The starting design is a nanobody directed at a cytoplasmic protein from Streptomyces. Every structure and outcome here is a prediction, and none rests on a binding measurement.

Target: MNPDDVAAYALDLPEVSEEEPWGPHRPVYKTRGKIFATLAAANTSQPDRLSVKCASALALHLYEQYPAVRPGYGYQGPRWHWITIHLDGTVPDDELAEMISHSWQCVVDGLPGRTAHHRP

Starting nanobody: DVQLQESGGGLVQAGGSLRLSCAASGSISSFFLMGWWRQAPGKEREFVARIFSIGTILLADSVKGRFTISIDSAENTLALQMNRLKPEDTAVYYCFAINYDSYWGQGTQVTVSS

Predicted starting complex, target first:
Amino acid sequence: MNPDDVAAYALDLPEVSEEEPWGPHRPVYKTRGKIFATLAAANTSQPDRLSVKCASALALHLYEQYPAVRPGYGYQGPRWHWITIHLDGTVPDDELAEMISHSWQCVVDGLPGRTAHHRP
Amino acid sequence: DVQLQESGGGLVQAGGSLRLSCAASGSISSFFLMGWWRQAPGKEREFVARIFSIGTILLADSVKGRFTISIDSAENTLALQMNRLKPEDTAVYYCFAINYDSYWGQGTQVTVSS
């Protein structure tokens, strides 16, 4: 999935809006007033990146599975934290979709730590 | 508190098949994913297979084409169908499940004789 595919998938989830609080090329996706996904455009040092909320136990599993999945900036708690996924083609599209849906579900479930910490 | 119980292990000749099951004490729909790890004596634990609750599957390269993972919603069980077994598949197989916490079964021995 490229960034346009990610955006399309996120916007097709219930009650999702797109905002650009930090300008173009860094959209955020919100549901119920809370950010669940952000995109950061590629530069000379990094590929396109997706940041999502992830339950901590699932995040630990994904770090072992994929070098492209890394701890994100900001909140890092015992129940959930931000993860950053490099959109380099190594994570399968259906698993990327699962990770986006999982983050949306974390917000819907009312997980603590909805506060924005650091931007990607 | 979630309990996971594996069954279906045993002794089998190379080229044979086994089917492992993992029963959960709570609804398996409450997990984000379930799967199987294995550990041979003196080796580190090795990933085998996992399935997300909505059906997305990953198999380790070493078992692709031989193993199949599935959820039986009616029986509330996770299954691992293991075909064309090799002596290298000999290990204790552990069921695992993840929601906001991780859970592990006690393991079931699989022994593949040449």

Numbering is sequential along each chain, not by an antibody scheme. The nanobody sits on a largely helical surface. Its CDR2 faces the target's acidic D94, E95 and E98, while CDR1, CDR3 and framework residue F47 cover the target's stretch from A55 to Q65. CDR3 also reaches target R79 and L111.

## Mutant 1: CDR1 and CDR2

The substitutions are L to P at position 33 and I to V at position 54, where the old side chains rest on target L58 and E98, respectively. The pair is predicted to be damaging. Both replacements only graze those partners, so lost packing is the likely cost.

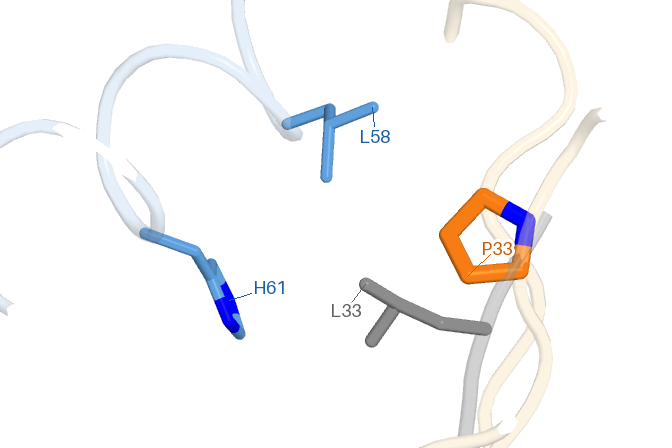
L to P at position 33 near target L58 and H61, with the old side chain gray, the new one orange and target residues blue. In every panel, a dashed line is a polar contact in that particular model; the text goes by what most predictions agree on, which may be fewer bonds.

## Mutant 2: two charged residues

Next come R to T at position 50 and D to K at position 101. Binder R50 hydrogen-bonds to target H61 and forms a salt bridge with E95; binder D101 skims target A57. The mutant is predicted to be severely damaging. It has no reliable pose, perhaps because threonine is too short to link the arginine's partners.

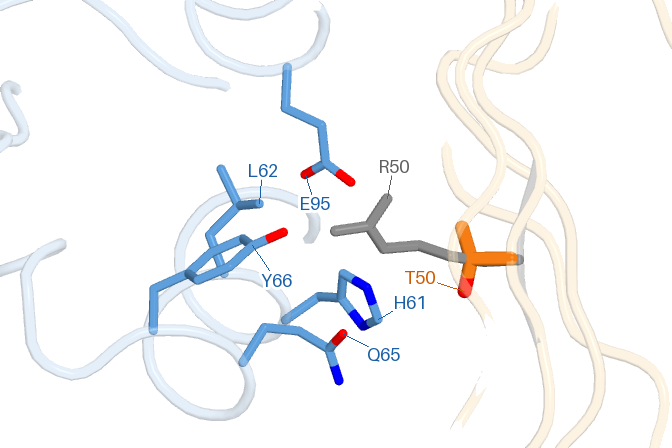
R to T at position 50, overlaid on the earlier pose, with target H61 and E95.

## Mutant 3: positions 56 and 96

T to G at position 56 removes a side chain lying against target D94 and E95, and F to L at position 96 replaces a ring touching target H61. Both together are predicted to be tolerated, with no real change, and are not kept. The direct contacts fade, but new hydrogen bonds from CDR2 to target Q65 and E98 may compensate.

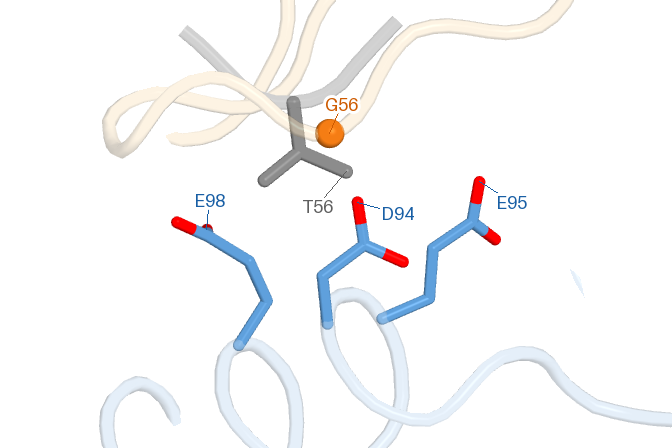
T to G at position 56, with target D94, E95 and E98.

## Mutant 4: positions 52 and 101

F to K at position 52 replaces a ring resting on target E95 and E98, alongside D to E at position 101, near target A57. This is predicted to be damaging. The lysine forms salt bridges with both glutamates, but binder R50 loses target H61. Adjacent positive charges may compete here.

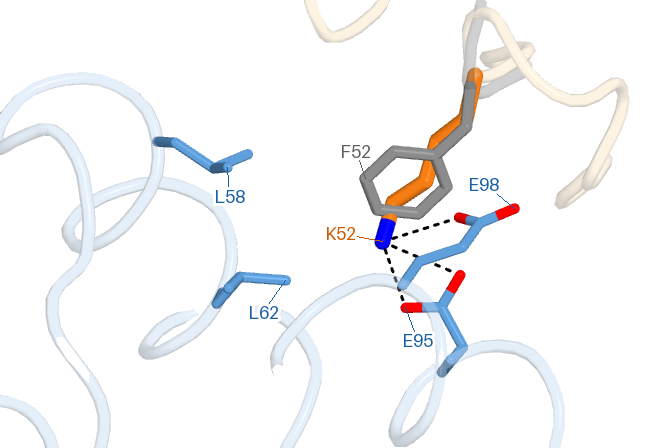
F to K at position 52, with target E95 and E98.

## Mutant 5: two aromatics

R to Y at position 50 replaces the link to target H61 and E95, and N to W at position 99 enlarges a residue brushing target A55 and A57. The combination is predicted to be severely damaging. No convincing pose emerges, and either bulky ring could be responsible.

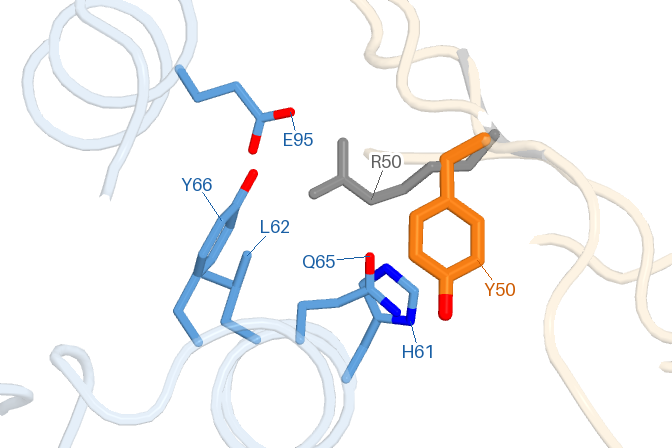
R to Y at position 50, overlaid on the earlier pose, with target H61 and E95.

## Mutant 6: all three loops

Here we have F to L at position 32, R to H at position 50 and Y to M at position 100. F32 touches target A55 and H102, R50 links target H61 and E95, and Y100 meets target A55, R79 and L111 while hydrogen-bonding to D109. The set is predicted to be damaging. Histidine keeps both partners, but leucine loses A55 and methionine loses R79 and D109, which points toward the missing aromatics.

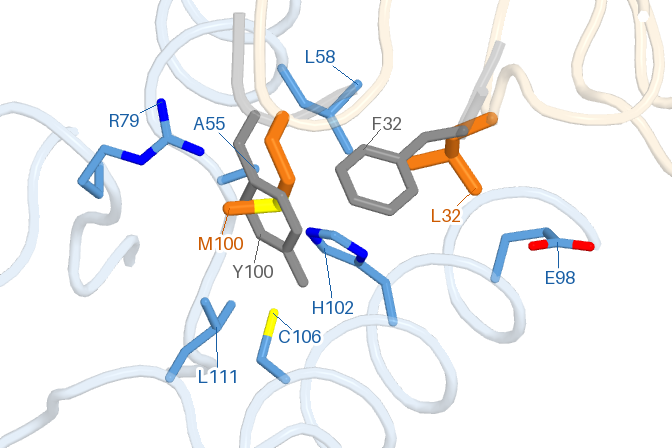
Y to M at position 100 and F to L at position 32, with target A55, R79, H102 and L111.

## Mutant 7: positions 52 and 58

F to S at position 52 shrinks the side chain over target E95 and E98; L to F at position 58 enlarges one skirting target Q65, Y66 and E95. This exchange is predicted to be damaging. The new ring reaches Q65, but serine hardly meets E98, probably leaving a gap.

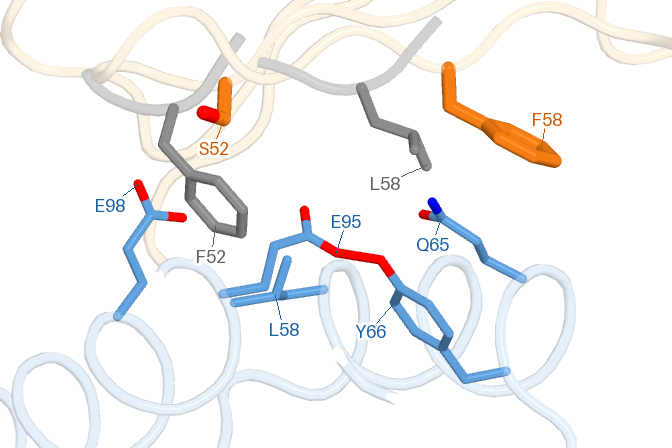
F to S at position 52 and L to F at position 58, with target Q65, E95 and E98.

## Mutant 8: positions 52 and 99

F to K at position 52, over target E95 and E98, returns with N to Y at position 99, near target A55 and A57. The pairing is predicted to be damaging. Tyrosine adds little, and again the salt bridges form while binder R50 loses target H61. The repetition implicates the lysine.

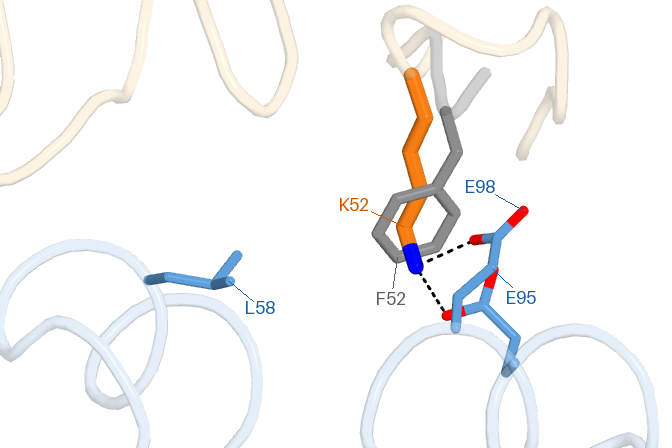
F to K at position 52, with target L58, E95 and E98.

## Mutant 9: CDR1 and CDR2 again

F to W at position 32, against target A55 and H102, joins R to F at position 50, against H61 and E95, and I to V at position 57, just grazing E95. Together they are predicted to be severely damaging. The pose is uncertain; phenylalanine's inability to hydrogen-bond is one plausible cause.

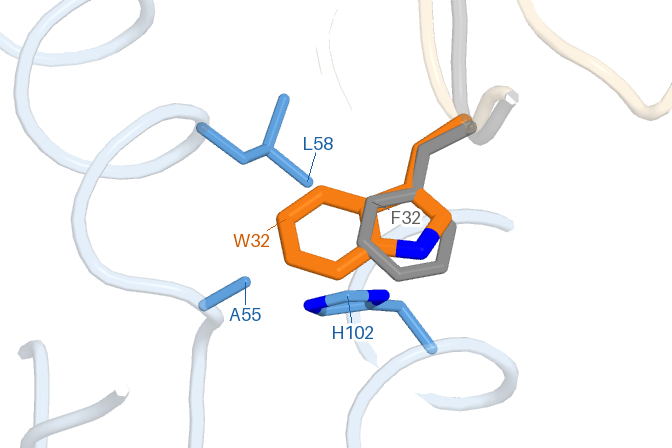
F to W at position 32, overlaid on the earlier pose, with target A55, L58 and H102.

## Mutant 10: within CDR3

F to R at position 96 replaces the ring on target H61, and Y to V at position 100 the ring among target A55, R79, D109 and L111. These are predicted to be damaging. Arginine scarcely reaches H61 and valine retains only R79, suggesting too little surface is covered.

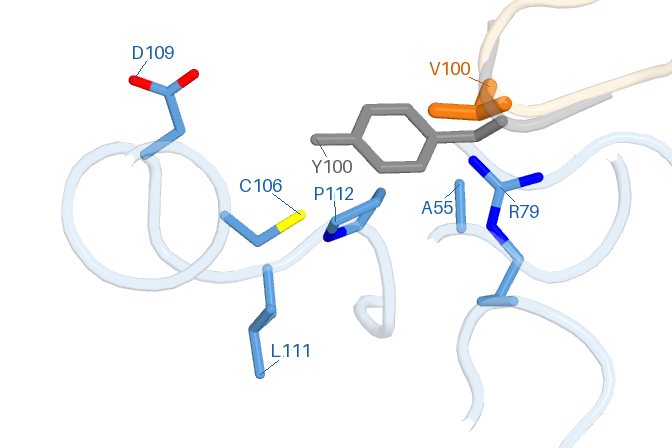
Y to V at position 100, with target A55, R79, D109 and L111.

## Mutant 11: positions 54 and 100

I to L at position 54 alters a contact with target E98, and Y to W at position 100 enlarges the ring beside target A55, R79, D109 and L111. The mutant is predicted to be strongly advantageous and becomes the running best. Tryptophan keeps A55 and R79, trading the others for target C106 and P112, while the backbone of binder residues 54 to 56 hydrogen-bonds to E98. Both a better-filled pocket and a better-seated loop may contribute.

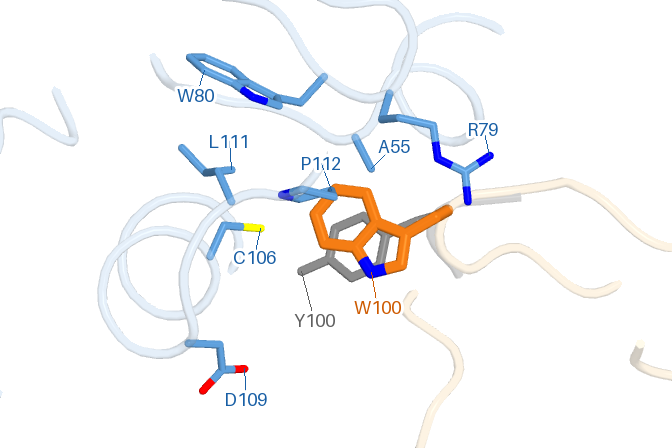
Y to W at position 100, with target A55, R79, C106 and P112.

## Mutant 12: within CDR2

The substitutions are F to M at position 52, over target E95 and E98, and L to I at position 58, loosely near target Q65, Y66 and E95. They are predicted to be advantageous, and both join the running best. Methionine keeps both glutamates, isoleucine reaches target P92, and binder S53 adds a backbone hydrogen bond to E98. A flexible nonpolar chain may let the loop settle closer.

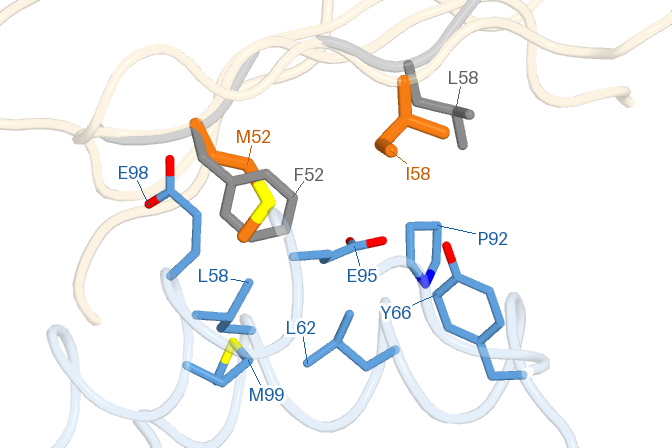
F to M at position 52 and L to I at position 58, with target P92, E95 and E98.

## Mutant 13: positions 50, 54 and 55

R to L at position 50 replaces a residue now bonded to target H61, Q65, Y66 and E95. L to R at position 54 and G to M at position 55 alter the turn whose backbone holds target E98. The trio is predicted to be severely damaging. No dependable pose results; leucine cannot make those polar links, and the turn may need its glycine.

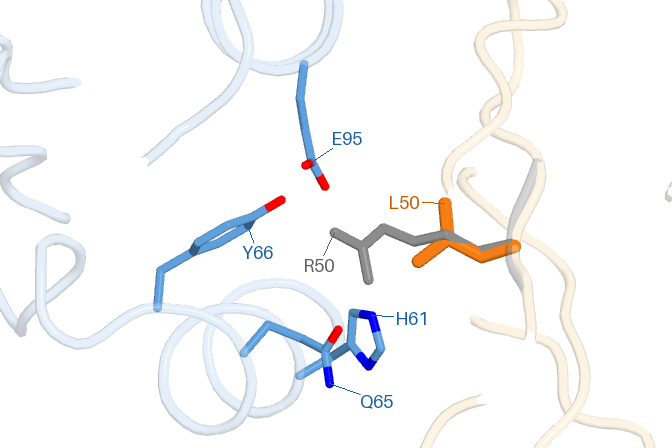
R to L at position 50, overlaid on the earlier pose, with target H61, Q65, Y66 and E95.

## Mutant 14: positions 56 and 100

T to A at position 56 removes a hydroxyl from a residue hydrogen-bonded to target D94 and E98. W to Y at position 100 shrinks the ring against target A55, R79, C106 and P112. This is predicted to be damaging. Alanine keeps its packing and backbone bond to E98, while tyrosine meets only A55 and L111. Either loss could matter.

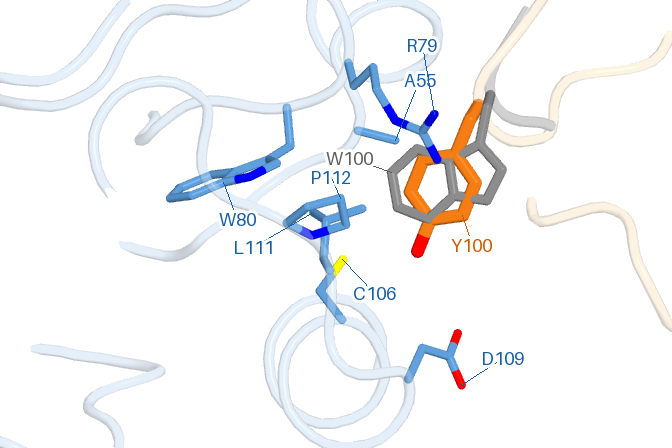
W to Y at position 100, with target A55, R79, C106, L111 and P112.

## Mutant 15: positions 50, 56 and 102

R to H at position 50, against target H61, Q65, Y66 and E95, comes with T to S at position 56, against D94 and E98, and S to Y at position 102, skimming A57. The combination is predicted to be advantageous and becomes the running best. Histidine hydrogen-bonds to H61 and E95, serine also bonds to E95, and tyrosine remains peripheral. Compact polar groups may suit this site, though no substitution is isolated.

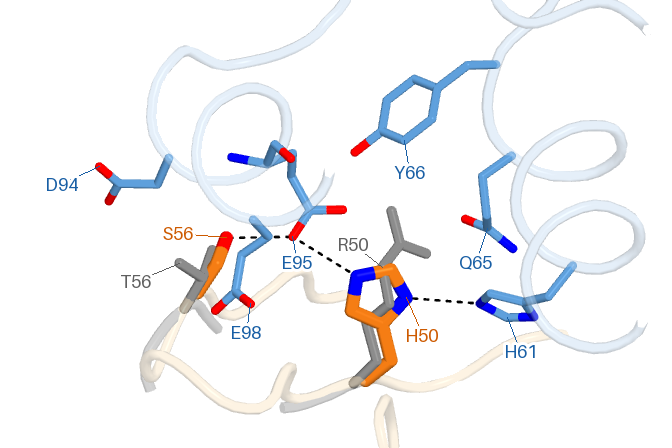
T to S at position 56 and R to H at position 50, with target H61, D94, E95 and E98.

## Mutant 16: three smaller side chains

L to V at position 33, on target L58 and H61, accompanies S to A at position 56, bonded to E95 and E98, and W to Y at position 100, in its pocket. The set is predicted to be damaging. Valine keeps its partners, but alanine loses the E95 bond and tyrosine retains only target A55, again suggesting an underfilled pocket.

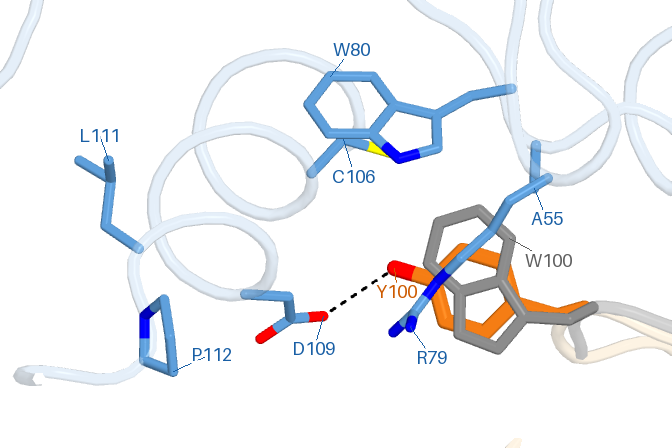
W to Y at position 100, with target A55, R79, C106 and P112.

## Mutant 17: two phenylalanines

H to F at position 50 replaces the link between target H61 and E95; W to F at position 100 shrinks the ring against target A55, R79, C106 and P112. The pair is predicted to be severely damaging. F50 touches its neighbors without hydrogen bonds, and F100 exchanges C106 and P112 for target W80. Both sites probably suffer.

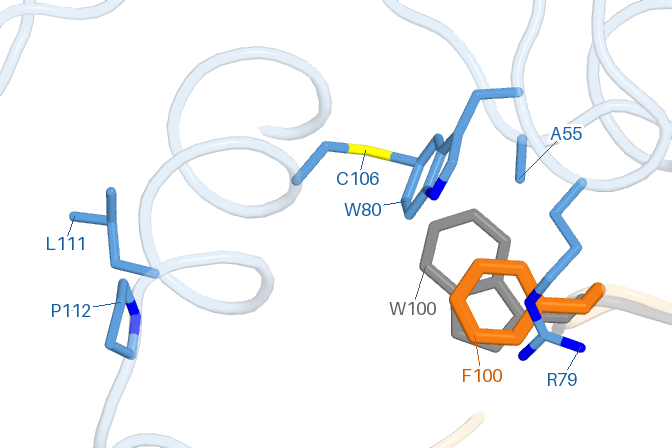
W to F at position 100, with target R79, W80, C106 and P112.

## Mutant 18: positions 33, 53 and 56

L to M at position 33, on target L58 and H61, joins S to Y at position 53 and S to D at position 56. Both serine backbones bond to target E98, and S56 also bonds to E95. The mutant is predicted to be severely damaging. Methionine keeps its contacts, but those hydrogen bonds vanish, and the aspartate lies close to target D94 and E95, where repulsion is likely.

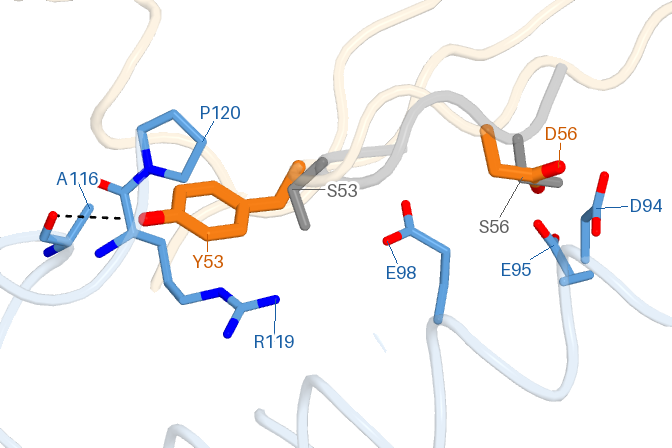
S to D at position 56 and S to Y at position 53, with target D94, E95 and E98.

## What this target wants

The best design overall is mutant 15, which carries H50, M52, L54, S56, I58, W100 and Y102. It has a confidently modelled interface and is predicted to be far better than the start.

Final nanobody: DVQLQESGGGLVQAGGSLRLSCAASGSISSFFLMGWWRQAPGKEREFVAHIMSLGSIILADSVKGRFTISIDSAENTLALQMNRLKPEDTAVYYCFAINWDYYWGQGTQVTVSS

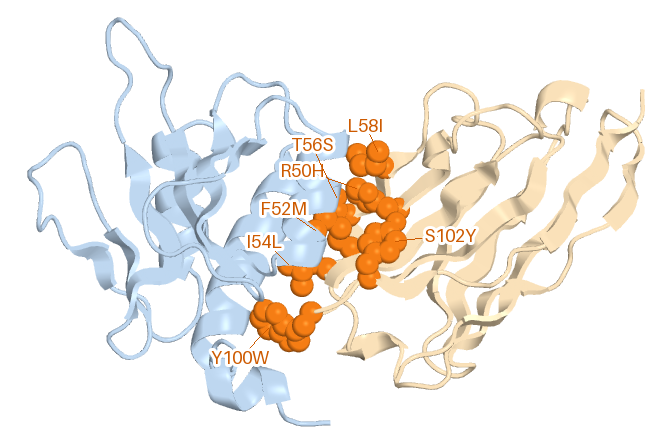
The final complex, with the target pale blue, the binder pale orange and side chains that differ from the start as orange spheres.

The predictions favor tryptophan at binder position 100, reaching target A55, R79, C106 and P112; every mutant with something smaller replacing it fares worse. At position 50 they favor histidine or arginine, linking target H61 and E95. Around target L58 and H61, the binder retains nonpolar L33, F47, F96 and I98, with F32 beside target H102, although leucine at 96 is tolerated in one pairing.

The target's acidic helix appears best met by methionine at binder position 52, a small neutral residue such as serine at 56, and a backbone from 53 to 56 that hydrogen-bonds to E98. The predictions argue against nonpolar residues, threonine or tyrosine at 50, aspartate at 56, and serine or lysine at 52, even though lysine makes salt bridges. Because the substitutions always come in groups, each preference remains an inference.